Target: Beta-hydroxyacyl-ACP dehydratase from Planctomycetota bacterium, in this sequence (possibly a single domain): MASPPLVDLDTIDLSRTLATHADVYASLEQSGRFALLDGVLHRCEEEGVIIGFKEILADDWWAADHVPGRPIFPGALMIEAGAQLCSFDCDRRRDPEAEPVFFGFGGLNATRFRGVVEPGARLLLIAKLLRLRSTLFTYSVQGVVERKLVFETEVIGVAI

Binder, a 92-residue minibinder and the first parent sequence: GDDDDDDDVEERLERISRRMARLLRRNEPFRKRVWAEYAARHGLSPGGPPTLAALVAMADELPDEFARSLRYQAEEMEELIAEINAVDDDDS

Computed backbone of the complex, before any changes:
């Protein structure tokens, strides 16, 4: 059974990019093709919510071209993109004058893949902060395409 | 005293997070090797390796010995995640 939506998308303005790809990866260690997010569309620190996105392109590096057919965006990359979104949000919550703290992924809890994601889709990644400590964070994450839940998990990060 | 016998939520979570960080550091060279081999097969420049969870999710595309080691590492992390969940006492 799918979890309830983390946000009501009908109440949120998603028409502008709040942080570009470059803005996101200026503060993260991922680079090149593994810098998965195309940007951030919404962030509300008080509600602990951030929404990022990725355009799913047929000619991207992850798409297999060994067999004729429709490539499917891998669940592993949905996991990774969600984790990158959480890291970006967490970095924005820290005192900017403090020494940077790098987080590694500790793991996932309750991961479910609810649908396939095909080229042409805009994948929204919605993360809601559940717990933030100096050495640990936990977020609930949902992946959504055209208002349908395709992915959900909890992401745990730990300071390294 | 109370602090000595019954860790508060913050101290218990910090202890668990340090154990998770140690496992991540111990296993990082292996994750880097697995990722480098996968990236080479797909003609990619490796960046940093993906998360352990992402590698486990792609295990069917990996050699069996890598997949088995990744699953074992994931099992160790799952035990620590279960400890984190047990500390969450909003309803306990």
């Amino acid at each position: 059974m799918a979890s309830p939506p983390l946000v009501d998308l009908d109440t949120i303005d998603l028409s502008r990019t709040l942080a570009t790809h470059a803005d996101v990866y200026a503060s993260l260690e991922q680079s090149g093709r593994f810098a998965l997010l195309d940007g951030v569309l919404h962030r509300c620190e008080e509600e602990g919510v951030i929404i990022g996105f990725k355009e799913i392109l047929a000619d991207d590096w992850w798409a297999a071209d060994h067999v004729p057919g429709r490539p499917i965006f891998p669940g592993a990359l949905m996991i990774e993109a969600g984790a990158q979104l959480c890291s970006f949000d967490c970095d924005r919550r820290r005192d900017p004058e403090a020494e940077p703290v790098f987080f590694g992924f500790g793991g996932l809890n309750a991961t479910r893949f609810r649908g396939v994601v095909e080229p042409g889709a805009r994948l929204l990644l919605i993360a809601k902060l559940l717990r933030l400590r100096s050495t640990l964070f936990t977020y609930s994450v949902q992946g959504v395409v055209e208002r349908k839940l395709v992915f959900e998990t909890e992401v745990i990060g730990v300071a390294i | 005293g109370d602090d000595d016998d019954d860790d508060d939520v913050e101290e218990r979570l910090e202890r668990i997070s340090r154990r998770m960080a140690r496992l991540l550091r111990r296993n990082e060279p292996f994750r880097k090797r697995v990722w480098a081999e996968y990236a080479a097969r797909h003609g990619l420049s490796p960046g940093g390796p993906p998360t352990l969870a992402a590698l486990v999710a792609m295990a069917d595309e990996l050699p069996d010995e890598f997949a088995r080691s990744l699953r074992y590492q994931a099992e160790e992390m799952e035990e620590l995640i279960a400890e984190i969940n047990a500390v969450d006492d909003d309803d306990s």

The structures below are computed models, and whether a mutation helps, hurts or leaves binding unchanged is likewise a computational judgment, not a measurement.

## Mutant 1: L13K

For binding to the target, L13K is predicted to be strongly detrimental. Leu13 sits on the binder's first helix, where it lies against the target's Arg131, Arg133 and Leu136. With Lys13 the model no longer settles on a reliable placement of the binder, so there are no new contacts to read. The likely reason is charge: lysine brings a positive group towards two positive arginines and gives up a greasy side chain beside Leu136. The parent sequence stays as it was.

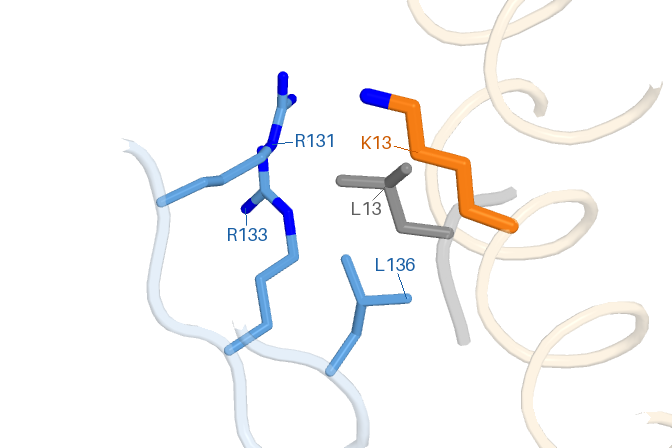
Close-up of L13K, with the old side chain gray, the new one orange, and the target's Arg131, Arg133 and Leu136 blue. Dashes in these pictures mark polar contacts in a single prediction; the discussion ignores those that don't recur across predictions.

## Mutant 2: T51A

Binding by the T51A mutant is predicted to surpass that of the parent sequence. Residue 51 is in the loop before the second helix. Its backbone hydrogen-bonds to the target's Glu80 and its side chain rests on Phe105, and both contacts survive the change. Elsewhere, the backbone of binder Gly43 gains a hydrogen bond to target Arg33, and binder Pro50 now touches Glu80. Perhaps alanine, having no hydroxyl, is simply the better neighbor for an aromatic ring. T51A is carried forward into the new parent sequence.

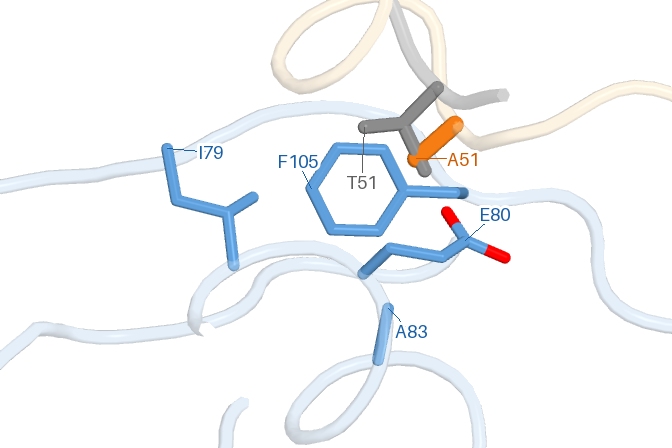
Close-up of T51A, showing the target's Ile79, Glu80, Ala83 and Phe105.

## Mutant 3: A51K

So, the A51K mutant versus the parent sequence: the mutant is predicted to bind more weakly. Yet Lys51 touches more of the target than Ala51 does. It keeps the backbone hydrogen bond to Glu80 and the contact with Phe105, adds Glu80, Ala83 and Gln84, and hydrogen-bonds to Ser87. Binder Tyr38 also reaches Phe34, and the backbone of Pro49 hydrogen-bonds to Gln30. Against this, Gly43 loses its backbone hydrogen bond to Arg33, Ser17 leaves Val158 and His42 leaves Trp61. The losses elsewhere may outweigh the local gains, with a long charged chain suiting this spot less than a small nonpolar one. Ala51 stays in the parent sequence.

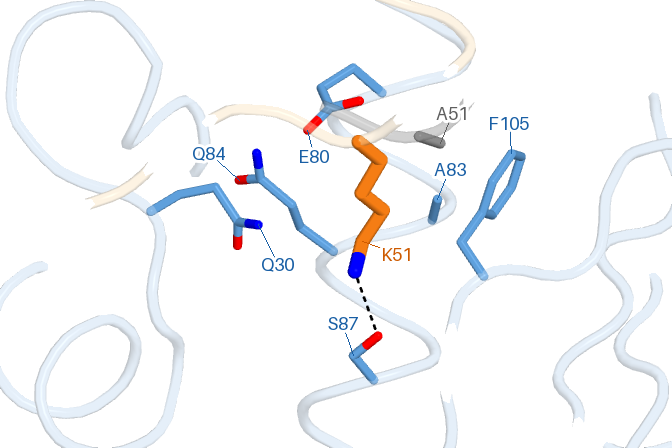
Close-up of A51K, showing the target's Gln30, Glu80, Ala83, Gln84, Ser87 and Phe105.

## Mutant 4: L24K and Y38D

For binding to the target, L24K and Y38D together are predicted to be strongly detrimental. Both positions are on the first helix. In the parent sequence Leu24 lies against the target's Gly104, and Tyr38 against Trp61. The double mutant has no dependable modelled placement, so neither new side chain can be assigned a contact. Each mutation swaps a largely nonpolar group for a charged one, which plausibly costs contact with the target, but the pair cannot say which swap matters more. Neither is kept.

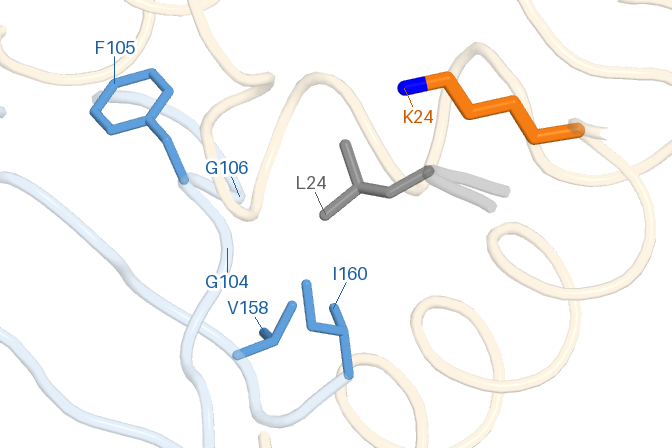
Close-up of L24K, laid onto the earlier design's pose, showing the target's Gly104, Phe105, Gly106, Val158 and Ile160.

## Mutant 5: M20Q

Binding by the M20Q mutant is predicted to trail that of the parent sequence by a wide margin. Met20, on the first helix, nestles against the target's Gly106 and Val158. Gln20 still meets Val158, and its side chain hydrogen-bonds to the backbone of Gly106. Even so, binder Leu13 loses Leu136 and His42 loses Trp61. The inference is that a polar amide is a poor replacement for methionine's greasy chain here, and one new hydrogen bond does not make up for it. The parent sequence keeps Met20.

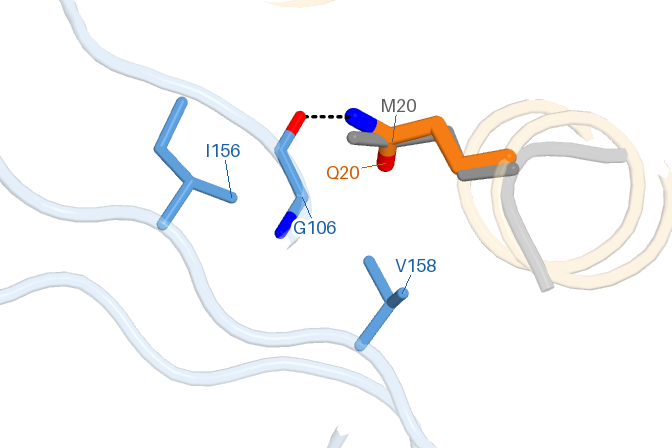
Close-up of M20Q, showing the target's Gly106, Ile156 and Val158.

## Mutant 6: L13Y

So, the L13Y mutant versus the parent sequence: the two are predicted to bind about the same. Tyr13 holds all of Leu13's contacts, with Arg131, Arg133 and Leu136, and adds a hydrogen bond to Arg131. Nearby, the side chain of binder Glu10 hydrogen-bonds to the backbone of Ser134, and Leu52 reaches Gly106, while Met20 and Met77 both let go of Gly106. Tyrosine is uncharged and still largely nonpolar, which probably explains why the arginines tolerate it when they appear not to tolerate lysine. Leu13 remains in the parent sequence.

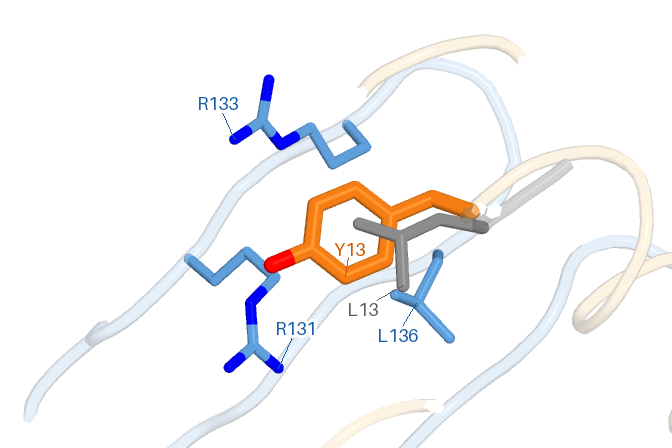
Close-up of L13Y, showing the target's Arg131, Arg133 and Leu136.

## Mutant 7: S17D and R25H

For binding to the target, S17D combined with R25H is predicted to be strongly detrimental. Ser17, on the first helix, hydrogen-bonds to the target's Thr135 and also touches Val158. Arg25, further along the same helix, only grazes Ile160. The double mutant yields no trustworthy arrangement at the interface. Asp17 puts a negative charge where a small neutral side chain had been, a plausible source of trouble, but R25H changes at the same time and the two effects cannot be separated. Both mutations are dropped.

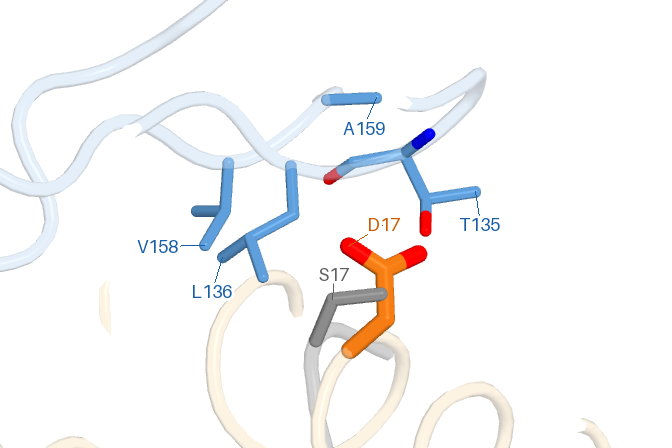
Close-up of S17D, laid onto the earlier design's pose, showing the target's Thr135, Leu136, Val158 and Ala159.

## Mutant 8: L24K and A53V

Binding by the mutant carrying L24K and A53V is predicted to fall far short of the parent sequence. Leu24 sits against the target's Gly104. Ala53, at the start of the second helix, touches Phe105 and Leu108. Again the model commits to no placement, so the new contacts are unknown. L24K has now appeared in two poor pairs with different partners, which makes the charge at position 24 a reasonable suspect, though not a proven one. What A53V does alone stays open. The parent sequence is unchanged.

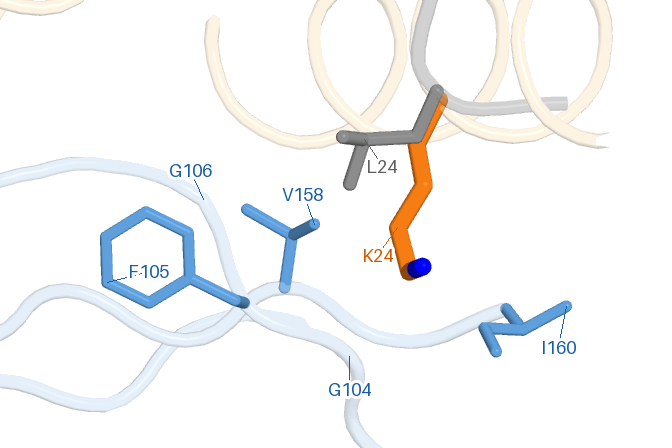
Close-up of L24K, showing the target's Gly104, Phe105, Gly106, Val158 and Ile160.

## Mutant 9: A21L

So, the A21L mutant versus the parent sequence: they are predicted to bind about equally. Ala21, on the first helix, touches the target's Ile160. The larger Leu21 keeps that contact and adds Val158. Met20 also gains Gly157, while Ser17 shifts, giving up Thr135 and Val158 for Leu136, and His42 loses Trp61. The extra nonpolar contact from leucine seems to be offset by these losses. Ala21 stays.

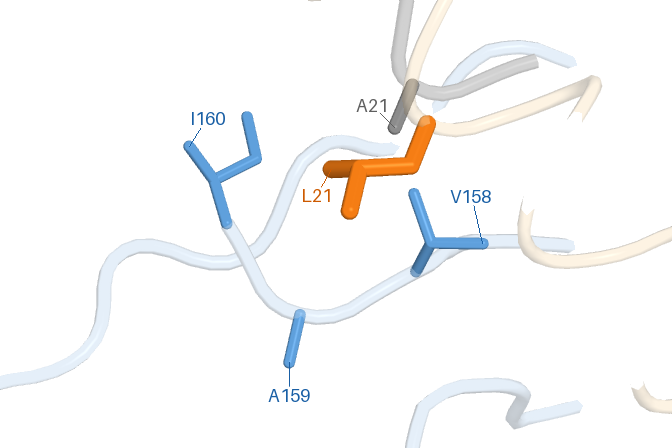
Close-up of A21L, showing the target's Val158, Ala159 and Ile160.

## Mutant 10: I81W and D88W

For binding to the target, I81W and D88W together are predicted to be neutral. Both positions are on the third helix. Ile81 touches the target's Gly107, Asn109 and Ile156. Trp81 keeps these and adds Leu108, Glu154 and Val155. Asp88 forms a salt bridge with Arg131, which Trp88 gives up, though it still lies against Arg131 and adds Leu136 and Thr138. Met20 gains Ile156, and Leu13 loses Arg133. Wider aromatic contact may compensate for the lost charge pairing, but the pair does not show what either tryptophan does alone. Neither is carried forward.

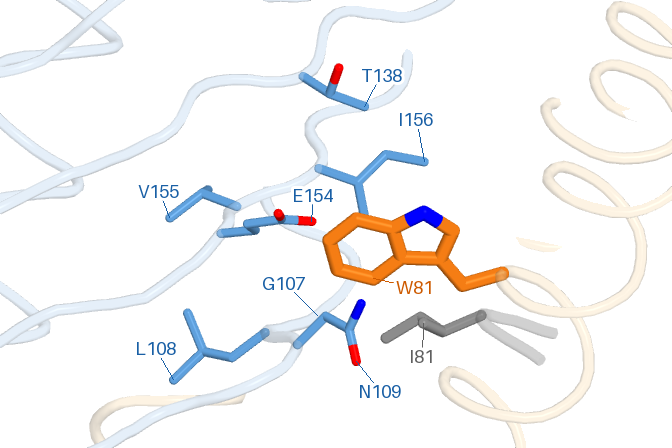
Close-up of I81W, showing the target's Gly107, Leu108, Asn109, Thr138, Glu154, Val155 and Ile156.

## Mutant 11: L24D

Binding by the L24D mutant is predicted to be far weaker than that of the parent sequence. This time position 24 changes alone. Leu24's contact with the target's Gly104 disappears, and Asp24 does no more than brush Phe105. Gly43 also loses its backbone hydrogen bond to Arg33, and Met77 its contact with Gly106. A short, charged side chain is probably a poor partner for this largely nonpolar patch. The parent sequence keeps Leu24.

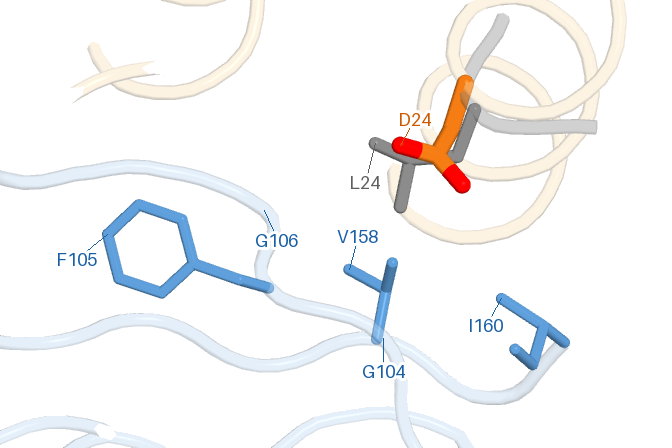
Close-up of L24D, showing the target's Gly104, Phe105, Gly106, Val158 and Ile160.

## Mutant 12: G47K

So, the G47K mutant versus the parent sequence: the mutant is predicted to bind more tightly. Gly47 lies in the loop between the first two helices and only skims the target's Glu29. Lys47 shows no lasting contact with the target at all. The one listed gain is elsewhere, where Ser17 now touches Leu136. The contacts do not explain the improvement. G47K joins T51A in the new parent sequence.

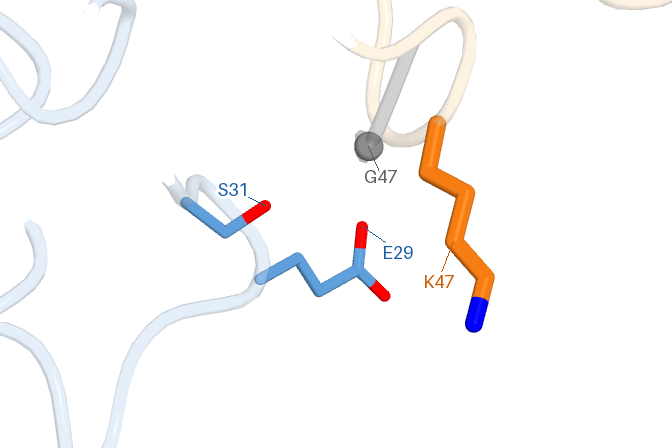
Close-up of G47K, showing the target's Glu29 and Ser31.

## Mutant 13: P49L and I81V

For binding to the target, P49L and I81V together are predicted to be beneficial. Pro49, in the same loop as residue 47, has no stable contact with the target, and Leu49 merely skirts Gln30. On the third helix, Val81 keeps Ile81's contact with Ile156 but drops Gly107 and Asn109. Met58 gains Phe34, while Ser17 loses Val158, Pro50 loses Glu80 and Ala57 loses Ala76. More contacts are lost than gained, so they do not account for the result, and the credit cannot be divided between the two mutations. Both enter the parent sequence, which now carries T51A, G47K, P49L and I81V.

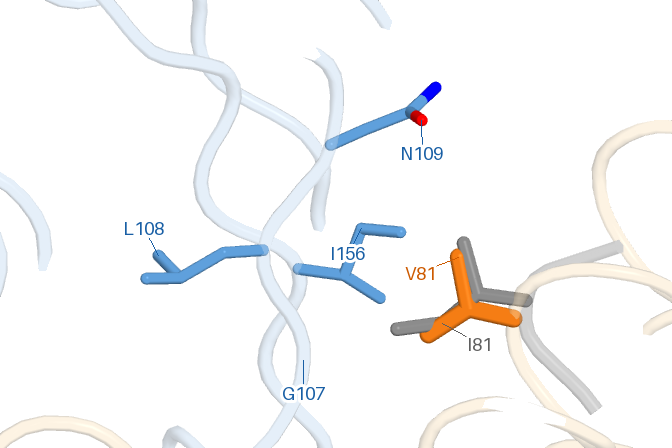
Close-up of I81V, showing the target's Gly107, Leu108, Asn109 and Ile156.

## Mutant 14: A53R and D88S

Binding by the mutant with A53R and D88S is predicted to trail that of the parent sequence badly. Ala53 sits against the target's Leu108, and Asp88 pairs its charge with Arg131. The double mutant has no modelled arrangement firm enough to interpret. Arginine is large and charged where alanine was small and nonpolar, and serine cannot form a salt bridge, so either change could plausibly contribute. The pair does not tell them apart. The parent sequence is kept.

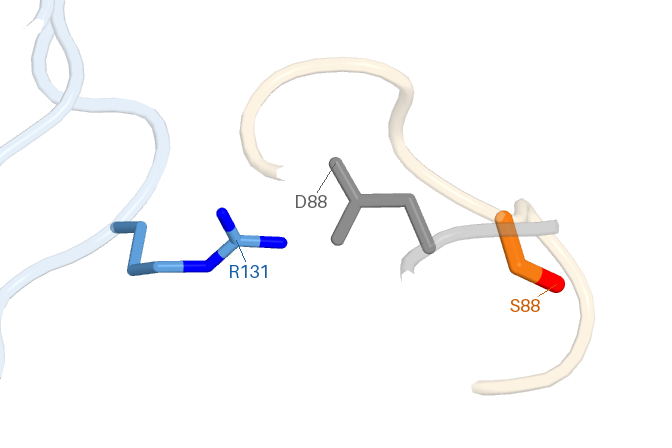
Close-up of D88S, laid onto the earlier design's pose, showing the target's Arg131.

## Mutant 15: D88E

So, the D88E mutant versus the parent sequence: they are predicted to bind about the same. Glu88 preserves the salt bridge with the target's Arg131 and also lies against that residue. The two acids carry the same negative charge, which probably explains why the swap makes little difference. Asp88 remains in the parent sequence.

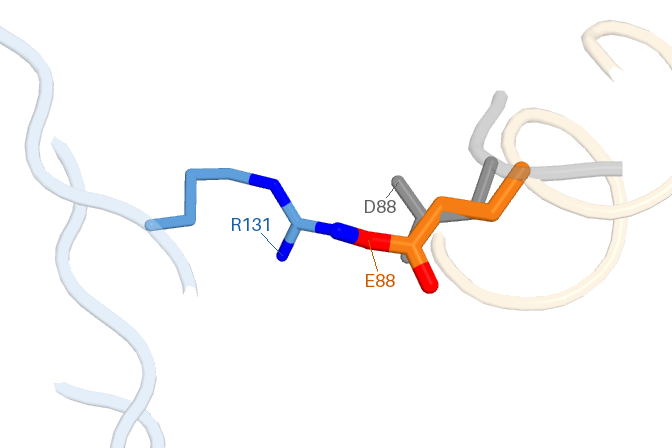
Close-up of D88E, showing the target's Arg131.

## Mutant 16: A51G

For binding to the target, A51G is predicted to be detrimental. Gly51 keeps the backbone hydrogen bond to the target's Glu80 but loses the contact with Phe105. Ala57 regains Ala76, which does not appear to compensate. The likely cost is the missing methyl group: the backbone bond alone seems not to be enough at this position. The parent sequence keeps Ala51.

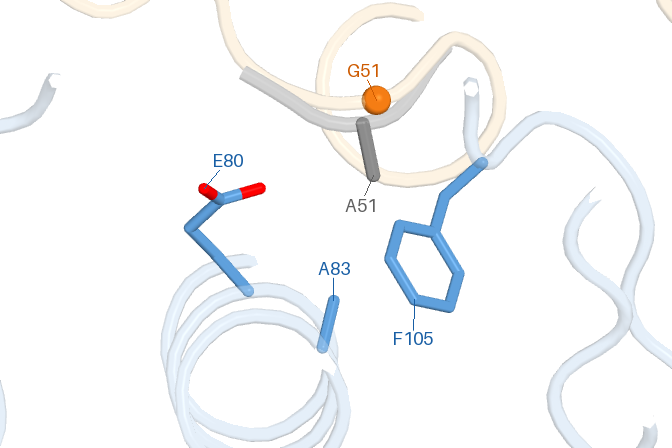
Close-up of A51G, showing the target's Glu80, Ala83 and Phe105.

## Mutant 17: L24S and L52N

Binding by the mutant with L24S and L52N is predicted to be much weaker than that of the parent sequence. Leu24 now touches the target's Gly104 and Ile160, whereas Ser24 just reaches the edge of Phe105. Leu52, at the start of the second helix, only grazes Phe105, and Asn52 has no stable contact. Met77 also loses Gly106. Replacing leucine with small, polar serine probably hurts, but L52N may share the blame. Neither mutation is kept.

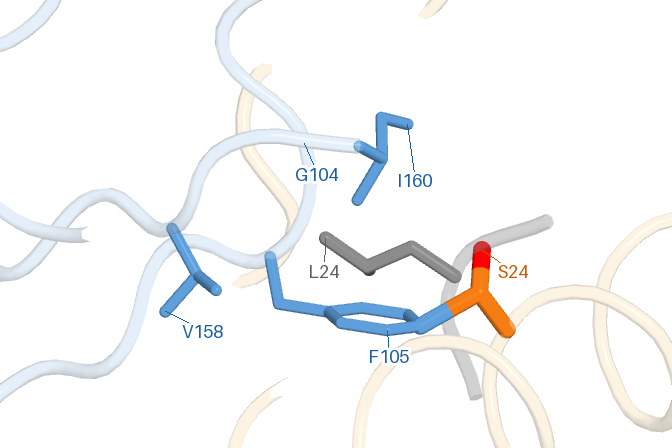
Close-up of L24S, showing the target's Gly104, Phe105, Val158 and Ile160.

## Mutant 18: N85S

So, the N85S mutant versus the parent sequence: no real difference in binding is predicted. Asn85, on the third helix, hydrogen-bonds to the target's Asn109, and Ser85 does the same. Ala57 gains Ala76, while binder Glu61 comes close to the target's Asp65, setting two negative charges near each other. Keeping the polar contact probably keeps the balance. Asn85 stays.

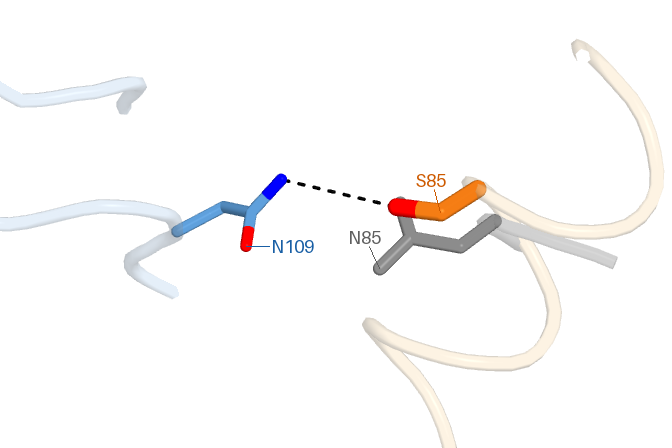
Close-up of N85S, showing the target's Asn109.

## The final sequence

The best design is the parent sequence that enters the last comparison, with T51A, G47K, P49L and I81V. It is predicted to bind far better than the starting binder: GDDDDDDDVEERLERISRRMARLLRRNEPFRKRVWAEYAARHGLSPKGLPALAALVAMADELPDEFARSLRYQAEEMEELVAEINAVDDDDS

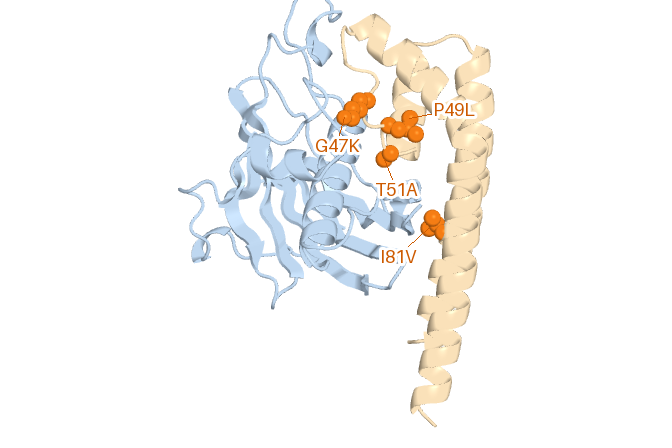
The whole final complex, with the target pale blue, the binder pale orange, and the side chains that differ from the start as orange spheres.

## What this target wants from a binder

The predictions favor a nonpolar face on the first helix. Position 24 is the clearest case: Leu24 meets the target's Gly104 and Ile160, and every aspartate, lysine or serine mutant there is predicted to be far worse, although only aspartate is tested alone. Position 20 wants methionine rather than glutamine. Position 13, beside Arg131 and Arg133, accepts leucine or tyrosine but not lysine. Position 21 takes alanine or leucine equally well.

The loop before the second helix wants something small and nonpolar at position 51. Alanine is predicted to beat threonine, lysine and glycine, even though the backbone hydrogen bond to Glu80 persists in all four. More contacts do not guarantee a better prediction, as lysine shows.

On the third helix, an acid at position 88 suits Arg131, and aspartate and glutamate serve alike. The bridge may not be indispensable, since tryptophan there, paired with I81W, is predicted to be neutral. Position 85 needs a small polar side chain that can hydrogen-bond to Asn109, and asparagine or serine will do. Position 81 meets Ile156 through isoleucine, valine or tryptophan; valine is in the final sequence, but its effect is not separated from that of P49L.

The advice, then, is to avoid charge at position 24, positive charge near Arg131 and Arg133, and polar replacements for Met20. More tentatively, keep Ser17 and Ala53, whose replacements fail only in combination with other mutations. The predicted benefit of G47K is worth keeping, but the contacts give no reason for it and so no general rule.